How does a binder hold a surface that mixes greasy side chains with positive charges? The site on this ABM domain-containing protein from Aspergillus spreads both across helix, loop and strand, and any polar group buried there needs a partner to replace the water it loses. We compare a series of nanobody mutants against it, each judged against the template, meaning the best design so far. All structures and outcomes here are computed predictions, untested by experiment.

The target sequence: MSSDAIYNIVKLVPKPGKYDEVVEAFAALAKHIETHEPKTQIYFAIRPEGTDELIIVEKYTDAANLKEHALTQEFKNFSRRLAPCLAQPPEMKRSKFLTGFDGRSKI

The starting nanobody: QLQLVESGGGLVQAGGSMRLSCAASGTFVVFEMGWHRQAPGKQRELVAKIFGENTKYDDSVKGRFTISRDNTKNTVYLQMNSLKVEDTAVYYCAARDMLDFGTPYWGQGTQVTVSS

Co-folded model of the target and the binder:
């Protein structure tokens, strides 16, 4: 594993009635990243069972990759769409890889 | 880049009132704004913060201070009532945008002095 890789775990809590809009906003951003930001290695959302929350899992090659992503117009558009939909501020745990695996090797 | 400009500080007698303002400039979406203060020889501490309709206050100011925000101007206000000498500090505006969830942006601070 690269010692420079950065992981983010982000919790989003939508306002009542705004869950689908948050998912749609994230999906549009993730589509752009998949196509145009190849240094971003992981970018998906999951729903904890029994909740109306999203957990976003992100992996960047390094800090420069994270900074470039954060300055894109697409991330700014996502942020504008997201902000009025949230019941509370995003909670973020910026992290480094500790142990395990996050993808399988291909032969 | 996000820049913050505070105004409204100065000298006030104990029991008085004062209103601080902080305008955020730039094109970023600012999701959380707030106020911190630092008294001489003390660590900077949270006073109040606001995200949308949600507010949080330090216990020492609850019921006396009110934070509010004008989203059309990206400006946050702190109405300080029933001021006490122990409220004397440099008050700093803080903001977080969606580009960086970890490190807040800070203003340069404004002095609030409460005299007895």
């Amino acid at each position: 594993m690269s010692s420079d890789a950065i992981y983010n775990i982000v919790k989003l809590v939508p306002k009542p009635g705004k869950y689908d809009e948050v998912v749609e906003a994230f999906a549009a951003l993730a589509k752009h990243i998949e196509t145009h930001e190849p240094k971003t290695q992981i970018y998906f959302a999951i729903r904890p069972e029994g909740t109306d929350e999203l957990i976003i899992v992100e992996k960047y090659t390094d800090a420069a990759n994270l900074k470039e992503h954060a300055l894109t117009q697409e991330f700014k558009n996502f942020s504008r769409r997201l902000a009025p939909c949230l019941a509370q501020p995003p909670e973020m745990k910026r992290s480094k890889f500790l142990t395990g695996f996050d993808g399988r090797s291909k032969i | 880049q996000l820049q913050l400009v505070e105004s409204g500080g100065g000298l006030v007698q104990a029991g008085g009132s004062m209103r601080l303002s902080c305008a955020a400039s730039g094109t970023f979406v600012v999701f959380e704004m707030g106020w911190h203060r630092q008294a001489p020889g003390k660590q900077r501490e949270l006073v109040a913060k606001i995200f949308g309709e949600n507010t949080k206050y330090d216990d020492s100011v609850k019921g006396r201070f009110t934070i509010s925000r004008d989203n059309t101007k990206n400006t946050v206000y702190l109405q300080m009532n029933s001021l006490k000498v122990e409220d004397t500090a440099v008050y700093y505006c803080a903001a977080r945008d969606m580009l960086d969830f970890g490190t807040p942006y800070w203003g340069q601070g404004t002095q609030v002095t409460v005299s007895s």

Numbering runs sequentially along each chain, not by an antibody scheme.

## Valine at 51

What happens when F51V puts a small branched side chain in the binder's CDR2? The calculation disfavors it. F51 rests against the target loop at L86, A87, Q88 and P89, and valine probably cannot cover that stretch, though the mutant has no reliable pose to confirm this.

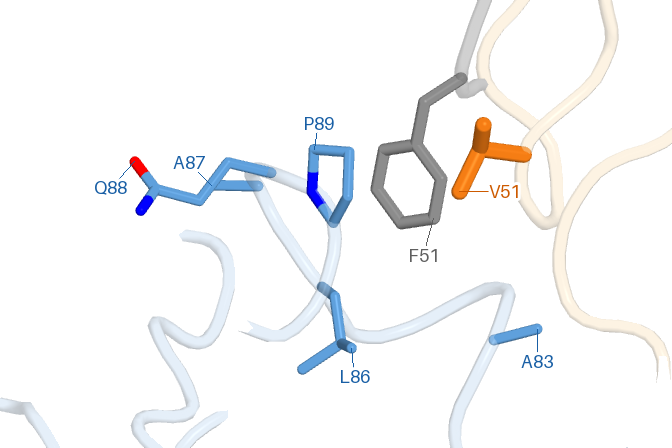
F51V, with the old side chain gray, the new one orange, and target residues A83 and L86 to P89 blue. Here and below, any dashes link polar atoms that lie close in one sampled model; the text follows the consensus of the predictions, so the two can differ.

## Methionine at 51

And F51M, which offers a longer, flexible chain? This mutant is predicted to bind more weakly. Its placement is uncertain, but the result suggests that reach alone cannot replace a flat, rigid ring against the target loop.

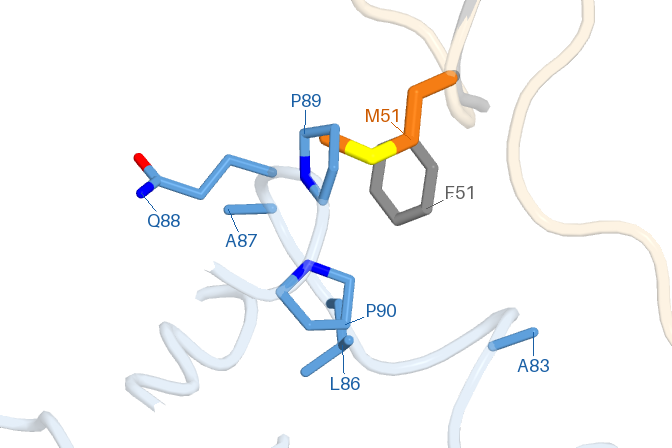
F51M laid onto the template's pose, beside target residues L86 to P90.

## Leucine at 51

Leucine is a common stand-in for phenylalanine, so how does F51L fare? The predicted effect is negative. No dependable pose emerges, and we can only infer that the target loop asks for more than a hydrophobic partner.

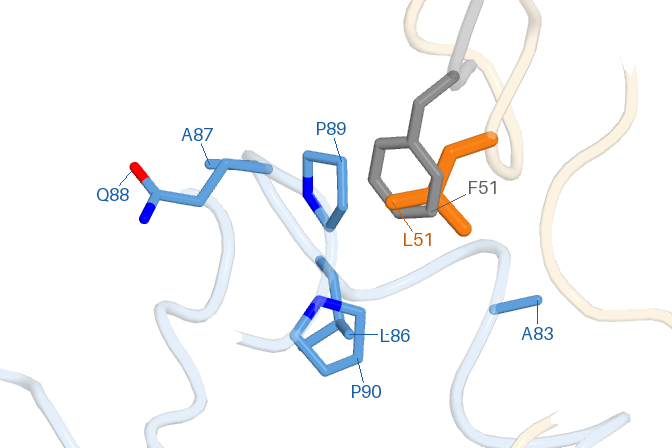
F51L beside target residues A83 and L86 to P90.

## Tyrosine at 29

What does V29Y, a large aromatic in CDR1, do? The prediction hardly moves, and the template stays. V29 lies against S79 and R80 on a target helix. The tyrosine mutant cannot be placed with confidence, so contacts do not explain the tie.

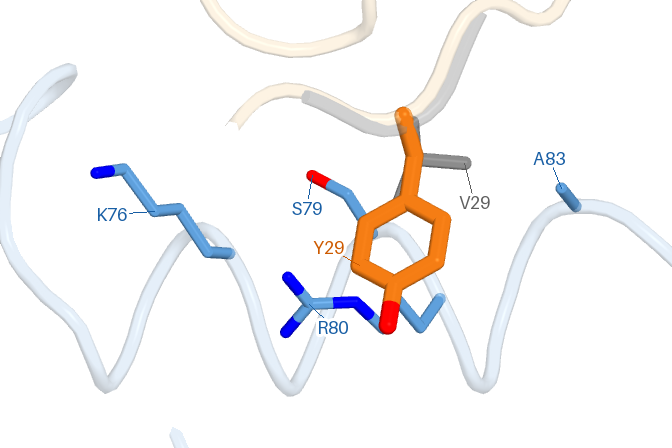
V29Y laid onto the template's pose, near target residues K76, S79, R80 and A83.

## Isoleucine at 51

How does F51I, which branches close to the backbone, compare with the ring? It is disfavored by the calculation. Its pose is unresolved too, but with valine, methionine, leucine and isoleucine all behind, the broad aromatic face is probably what suits this loop.

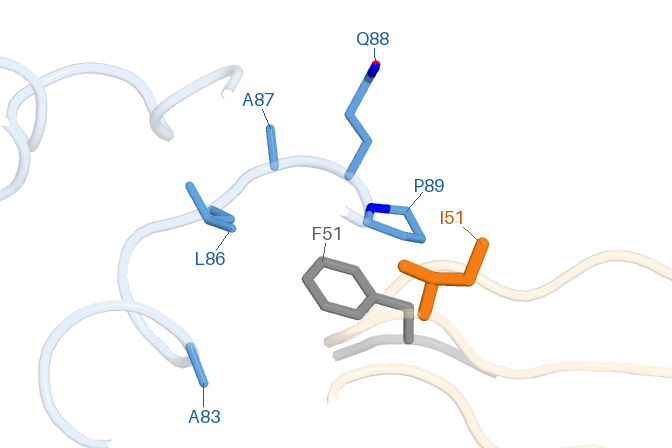
F51I laid onto the template's pose, beside target residues L86 to P89.

## Glutamine at 29

Suppose V29Q offers the target's polar S79 and R80 an amide: what follows? The predicted effect is neutral, and valine stays. With no trustworthy pose, we cannot say whether glutamine finds a hydrogen bond in exchange for valine's packing.

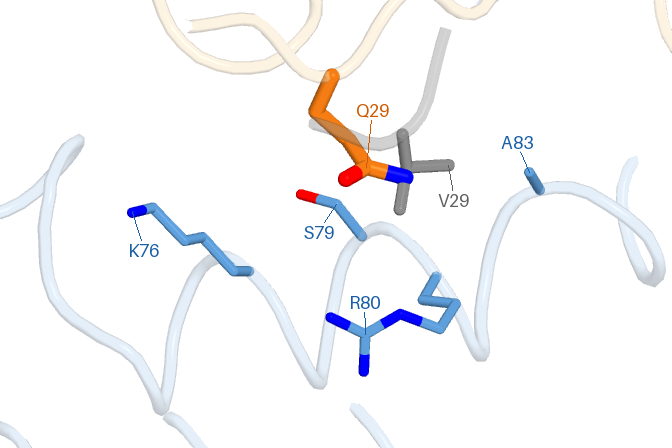
V29Q near target residues K76, S79, R80 and A83.

## Methionine at 54

What comes of N54M, trading an amide in CDR2 for a hydrophobic chain? Predicted binding is about the same, so asparagine remains. Its hydrogen bond to the backbone of target A87 gives way to packing against A87 and Q88, while binder M98 loses target L82. The gains and losses seem to cancel.

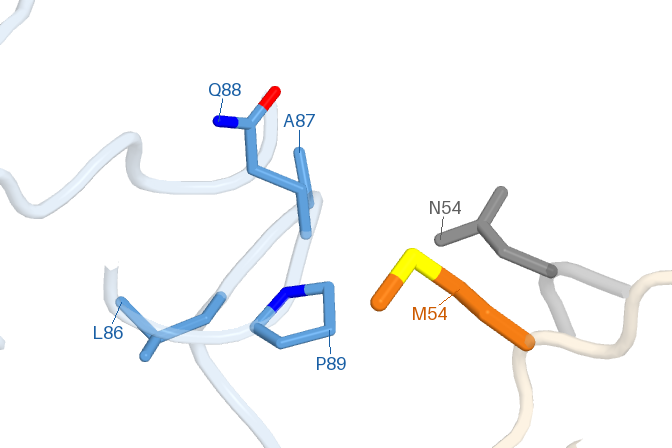
N54M beside target residues L86 to P89.

## Alanine at 99

What if L99A trims a CDR3 side chain to a methyl group? The mutant is predicted to bind more tightly and becomes the template. Leucine touches target A70 and F75, whereas alanine keeps only F75. The binder also shifts, and its F101 reaches target L66. Perhaps leucine's bulk stands in the way of a better overall fit.

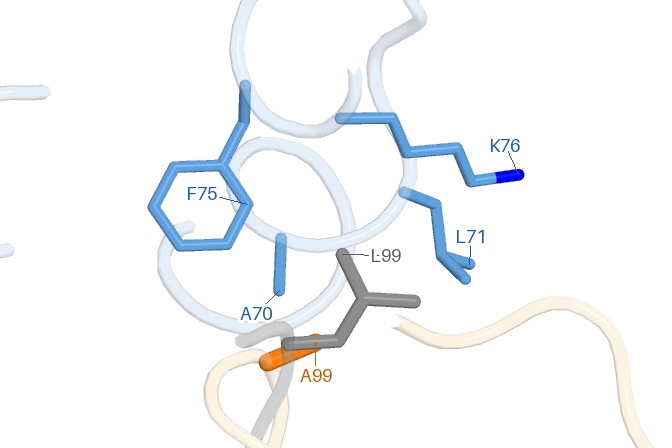
L99A near target residues A70, L71, F75 and K76.

## Phenylalanine at 98

Next door in CDR3, how does M98F do? The calculation has no real preference, and methionine stays. M98 nestles among target F75, S79, L82, P90 and M92. The ring adds A83 and L86 but gives up M92, and binder F101 leaves target L66. Packing is redistributed with no evident profit.

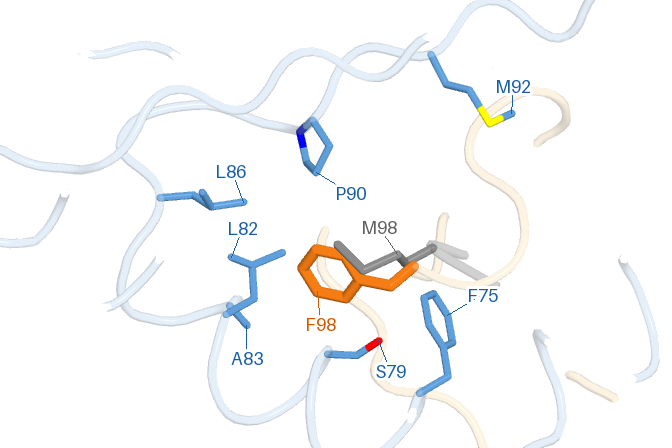
M98F among target residues including F75, L82, L86, P90 and M92.

## Serine at 51

What about a small polar residue in CDR2, with F51S? The predicted effect is strongly negative. In this template the ring covers target L86, Q88 and P89, and the mutant has no credible pose. Serine lacks both size and hydrophobicity, which may explain so large a penalty.

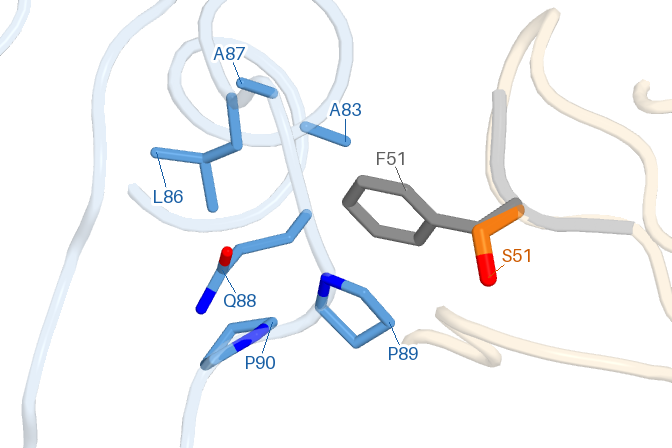
F51S laid onto the template's pose, beside target residues L86 to P90.

## Isoleucine at 55

How does the prediction respond when T55I removes a hydroxyl from CDR2? It is essentially unchanged, and threonine is kept. Neither side chain makes lasting contact with the target. Elsewhere, binder F101 gains target R94 while binder M98 loses target P90, apparently an even trade.

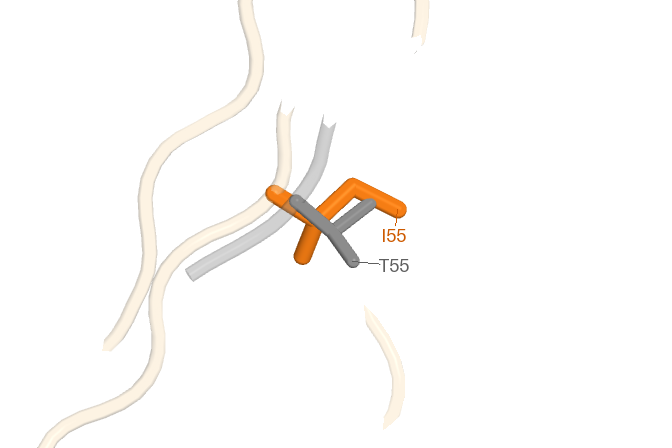
T55I, with no target residue close enough to draw.

## Leucine at 102

What happens if G102L gives a CDR3 glycine a hydrophobic side chain? The mutant ties with the template in the calculation and is set aside. Glycine only grazes target M92, while leucine lies against M92 and R94 on the strand. Binder F101 gains target P90 and loses L66. Leucine's added packing brings no clear net benefit.

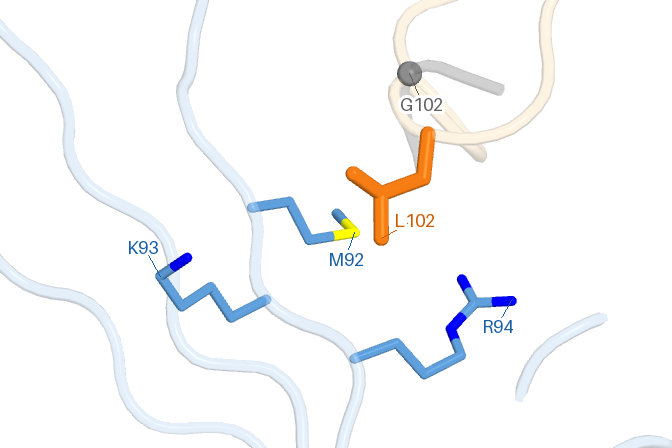
G102L beside target residues M92, K93 and R94.

## Threonine at 98

Where does M98T, shorter and more polar, land? It is predicted to bind more weakly. The mutant's pose is uncertain, but since methionine and phenylalanine do about equally well, the target patch around F75, L82 and P90 probably needs a large hydrophobic partner.

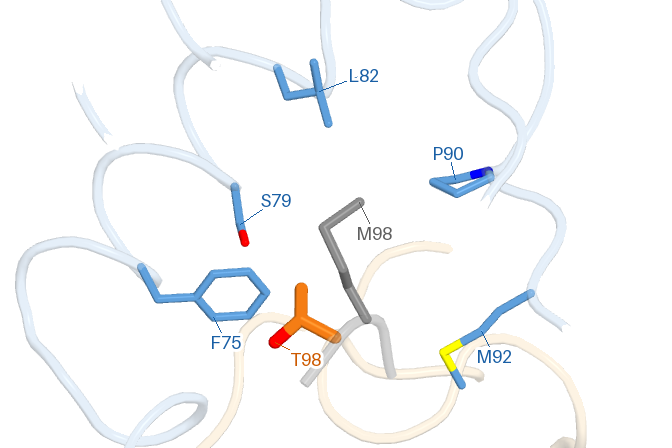
M98T near target residues F75, S79, L82, P90 and M92.

## Asparagine at 52

What does G52N do by adding an amide to CDR2? The calculation favors it, and it joins L99A in the template. Glycine has no stable contact, whereas asparagine hydrogen-bonds to the backbone of target A83 and L86. These bonds plausibly anchor CDR2 where helix meets loop, outweighing the lost contact between binder F101 and target L66.

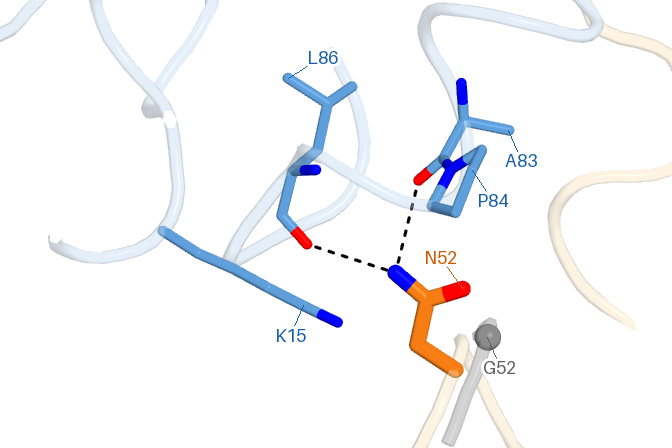
G52N near target residues K15, A83, P84 and L86.

## Threonine at 97, asparagine at 102

How do D97T and G102N fare together in CDR3? Their predicted effect is positive, and both are carried forward. Position 97 has no persistent target contact before or after. Position 102, unengaged in this template, gains a hydrogen bond to the backbone of target M92.

The packing also rearranges. Binder F28 gains target A70, and binder F31 trades target P89 for L82 and A83. Binder A99 and F101 lose target F75 and M92, respectively. The new bond is a tempting explanation, but D97T also removes a charge, and neither substitution is tested alone.

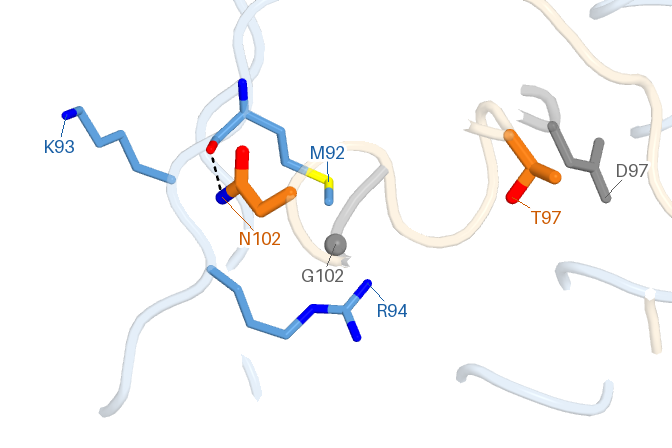
G102N and D97T, with target residues M92, K93 and R94.

## Valine at 51 in a new setting

With those hydrogen bonds in place, what does F51V do now? It is again disfavored by the calculation. Phenylalanine's contacts with target L86, Q88 and P89 vanish, valine makes no steady ones, and binder N52 loses its bond to the target's L86 backbone. Packing also changes at binder F31, M98 and N102. The ring may therefore help position its neighbor as well as cover the loop.

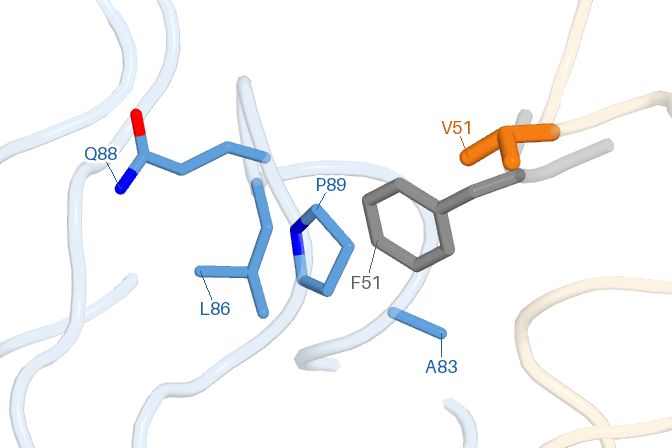
F51V near target residues A83, L86, Q88 and P89.

## Aspartate at 52

What if N52D places a negative charge near the target's K15? The predicted effect is negative. Aspartate forms a salt bridge with K15, but binder E53 loses its own bridge to that lysine, and the bonds to the target's A83 and L86 backbone disappear. Asparagine can donate hydrogen bonds and a carboxylate cannot, which likely accounts for the difference.

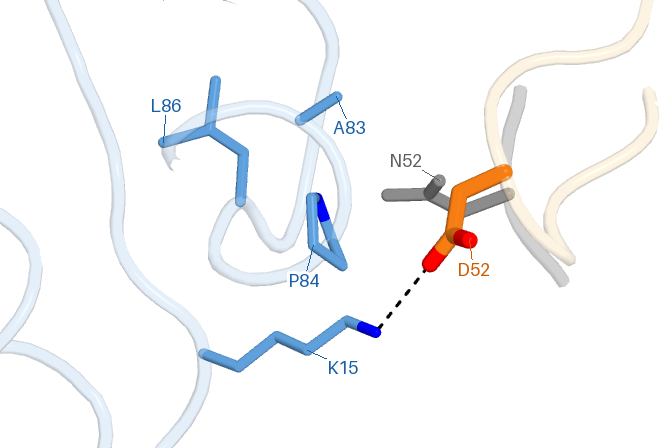
N52D near target residues K15, A83, P84 and L86.

## Valine at 28

How does F28V, replacing a ring in CDR1, turn out? This mutant is predicted to bind more tightly and becomes the template. F28 leans on target A70 and L71, while valine has no consistent contact, and binder F101 regains target M92. The lost packing does not itself explain the gain. As with L99A, less bulk near target A70 may let the rest settle.

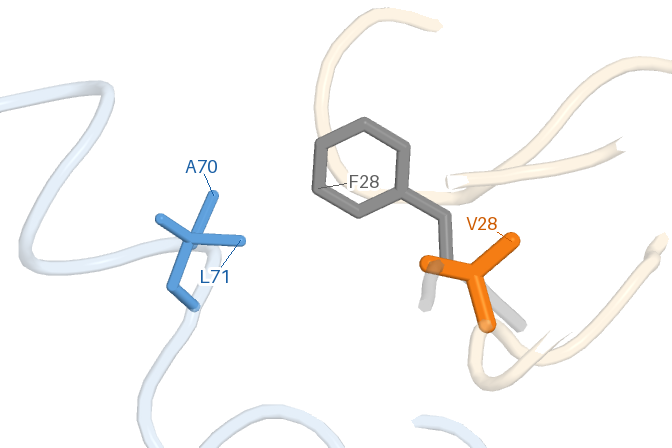
F28V near target residues A70 and L71.

## What this target asks of a binder

The best design of the series carries F28V, G52N, D97T, L99A and G102N. The calculation favors it over the start by a wide margin, and its interface is predicted with confidence.

Its sequence: QLQLVESGGGLVQAGGSMRLSCAASGTVVVFEMGWHRQAPGKQRELVAKIFNENTKYDDSVKGRFTISRDNTKNTVYLQMNSLKVEDTAVYYCAARTMADFNTPYWGQGTQVTVSS

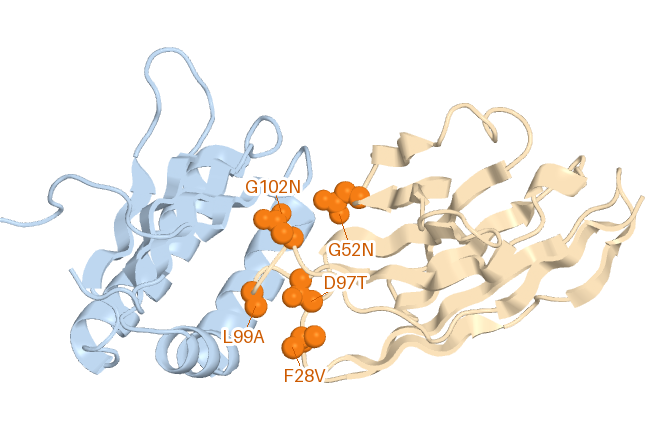
The whole final complex, with the target pale blue, the binder pale orange and the side chains that differ from the start as orange spheres.

The predictions favor a hydrophobic center. Binder position 51 prefers phenylalanine against target L86, Q88 and P89 over every alternative tried. Position 98 prefers a large hydrophobic side chain, methionine or phenylalanine, against target F75, L82 and P90. Binder F31 and F101, never varied, add aromatic packing around target P90. Binder V29 meets target S79 and R80, although tyrosine and glutamine fare about as well there.

Around that center, the predictions favor amides that reach the target's backbone: binder N52 to A83 and L86, N54 to A87, and N102 to M92. The case is clearest for N52, since methionine ties at 54 and N102 is tested only alongside T97. Binder E53 and D100 supply modelled salt bridges to target K15 and R94.

The predictions argue against aliphatic or small polar residues at binder position 51, a short polar residue at 98, and a carboxylate at 52. At 28 and 99, near target A70, they favor valine and alanine over bulkier phenylalanine and leucine, even though the smaller side chains touch less of the target.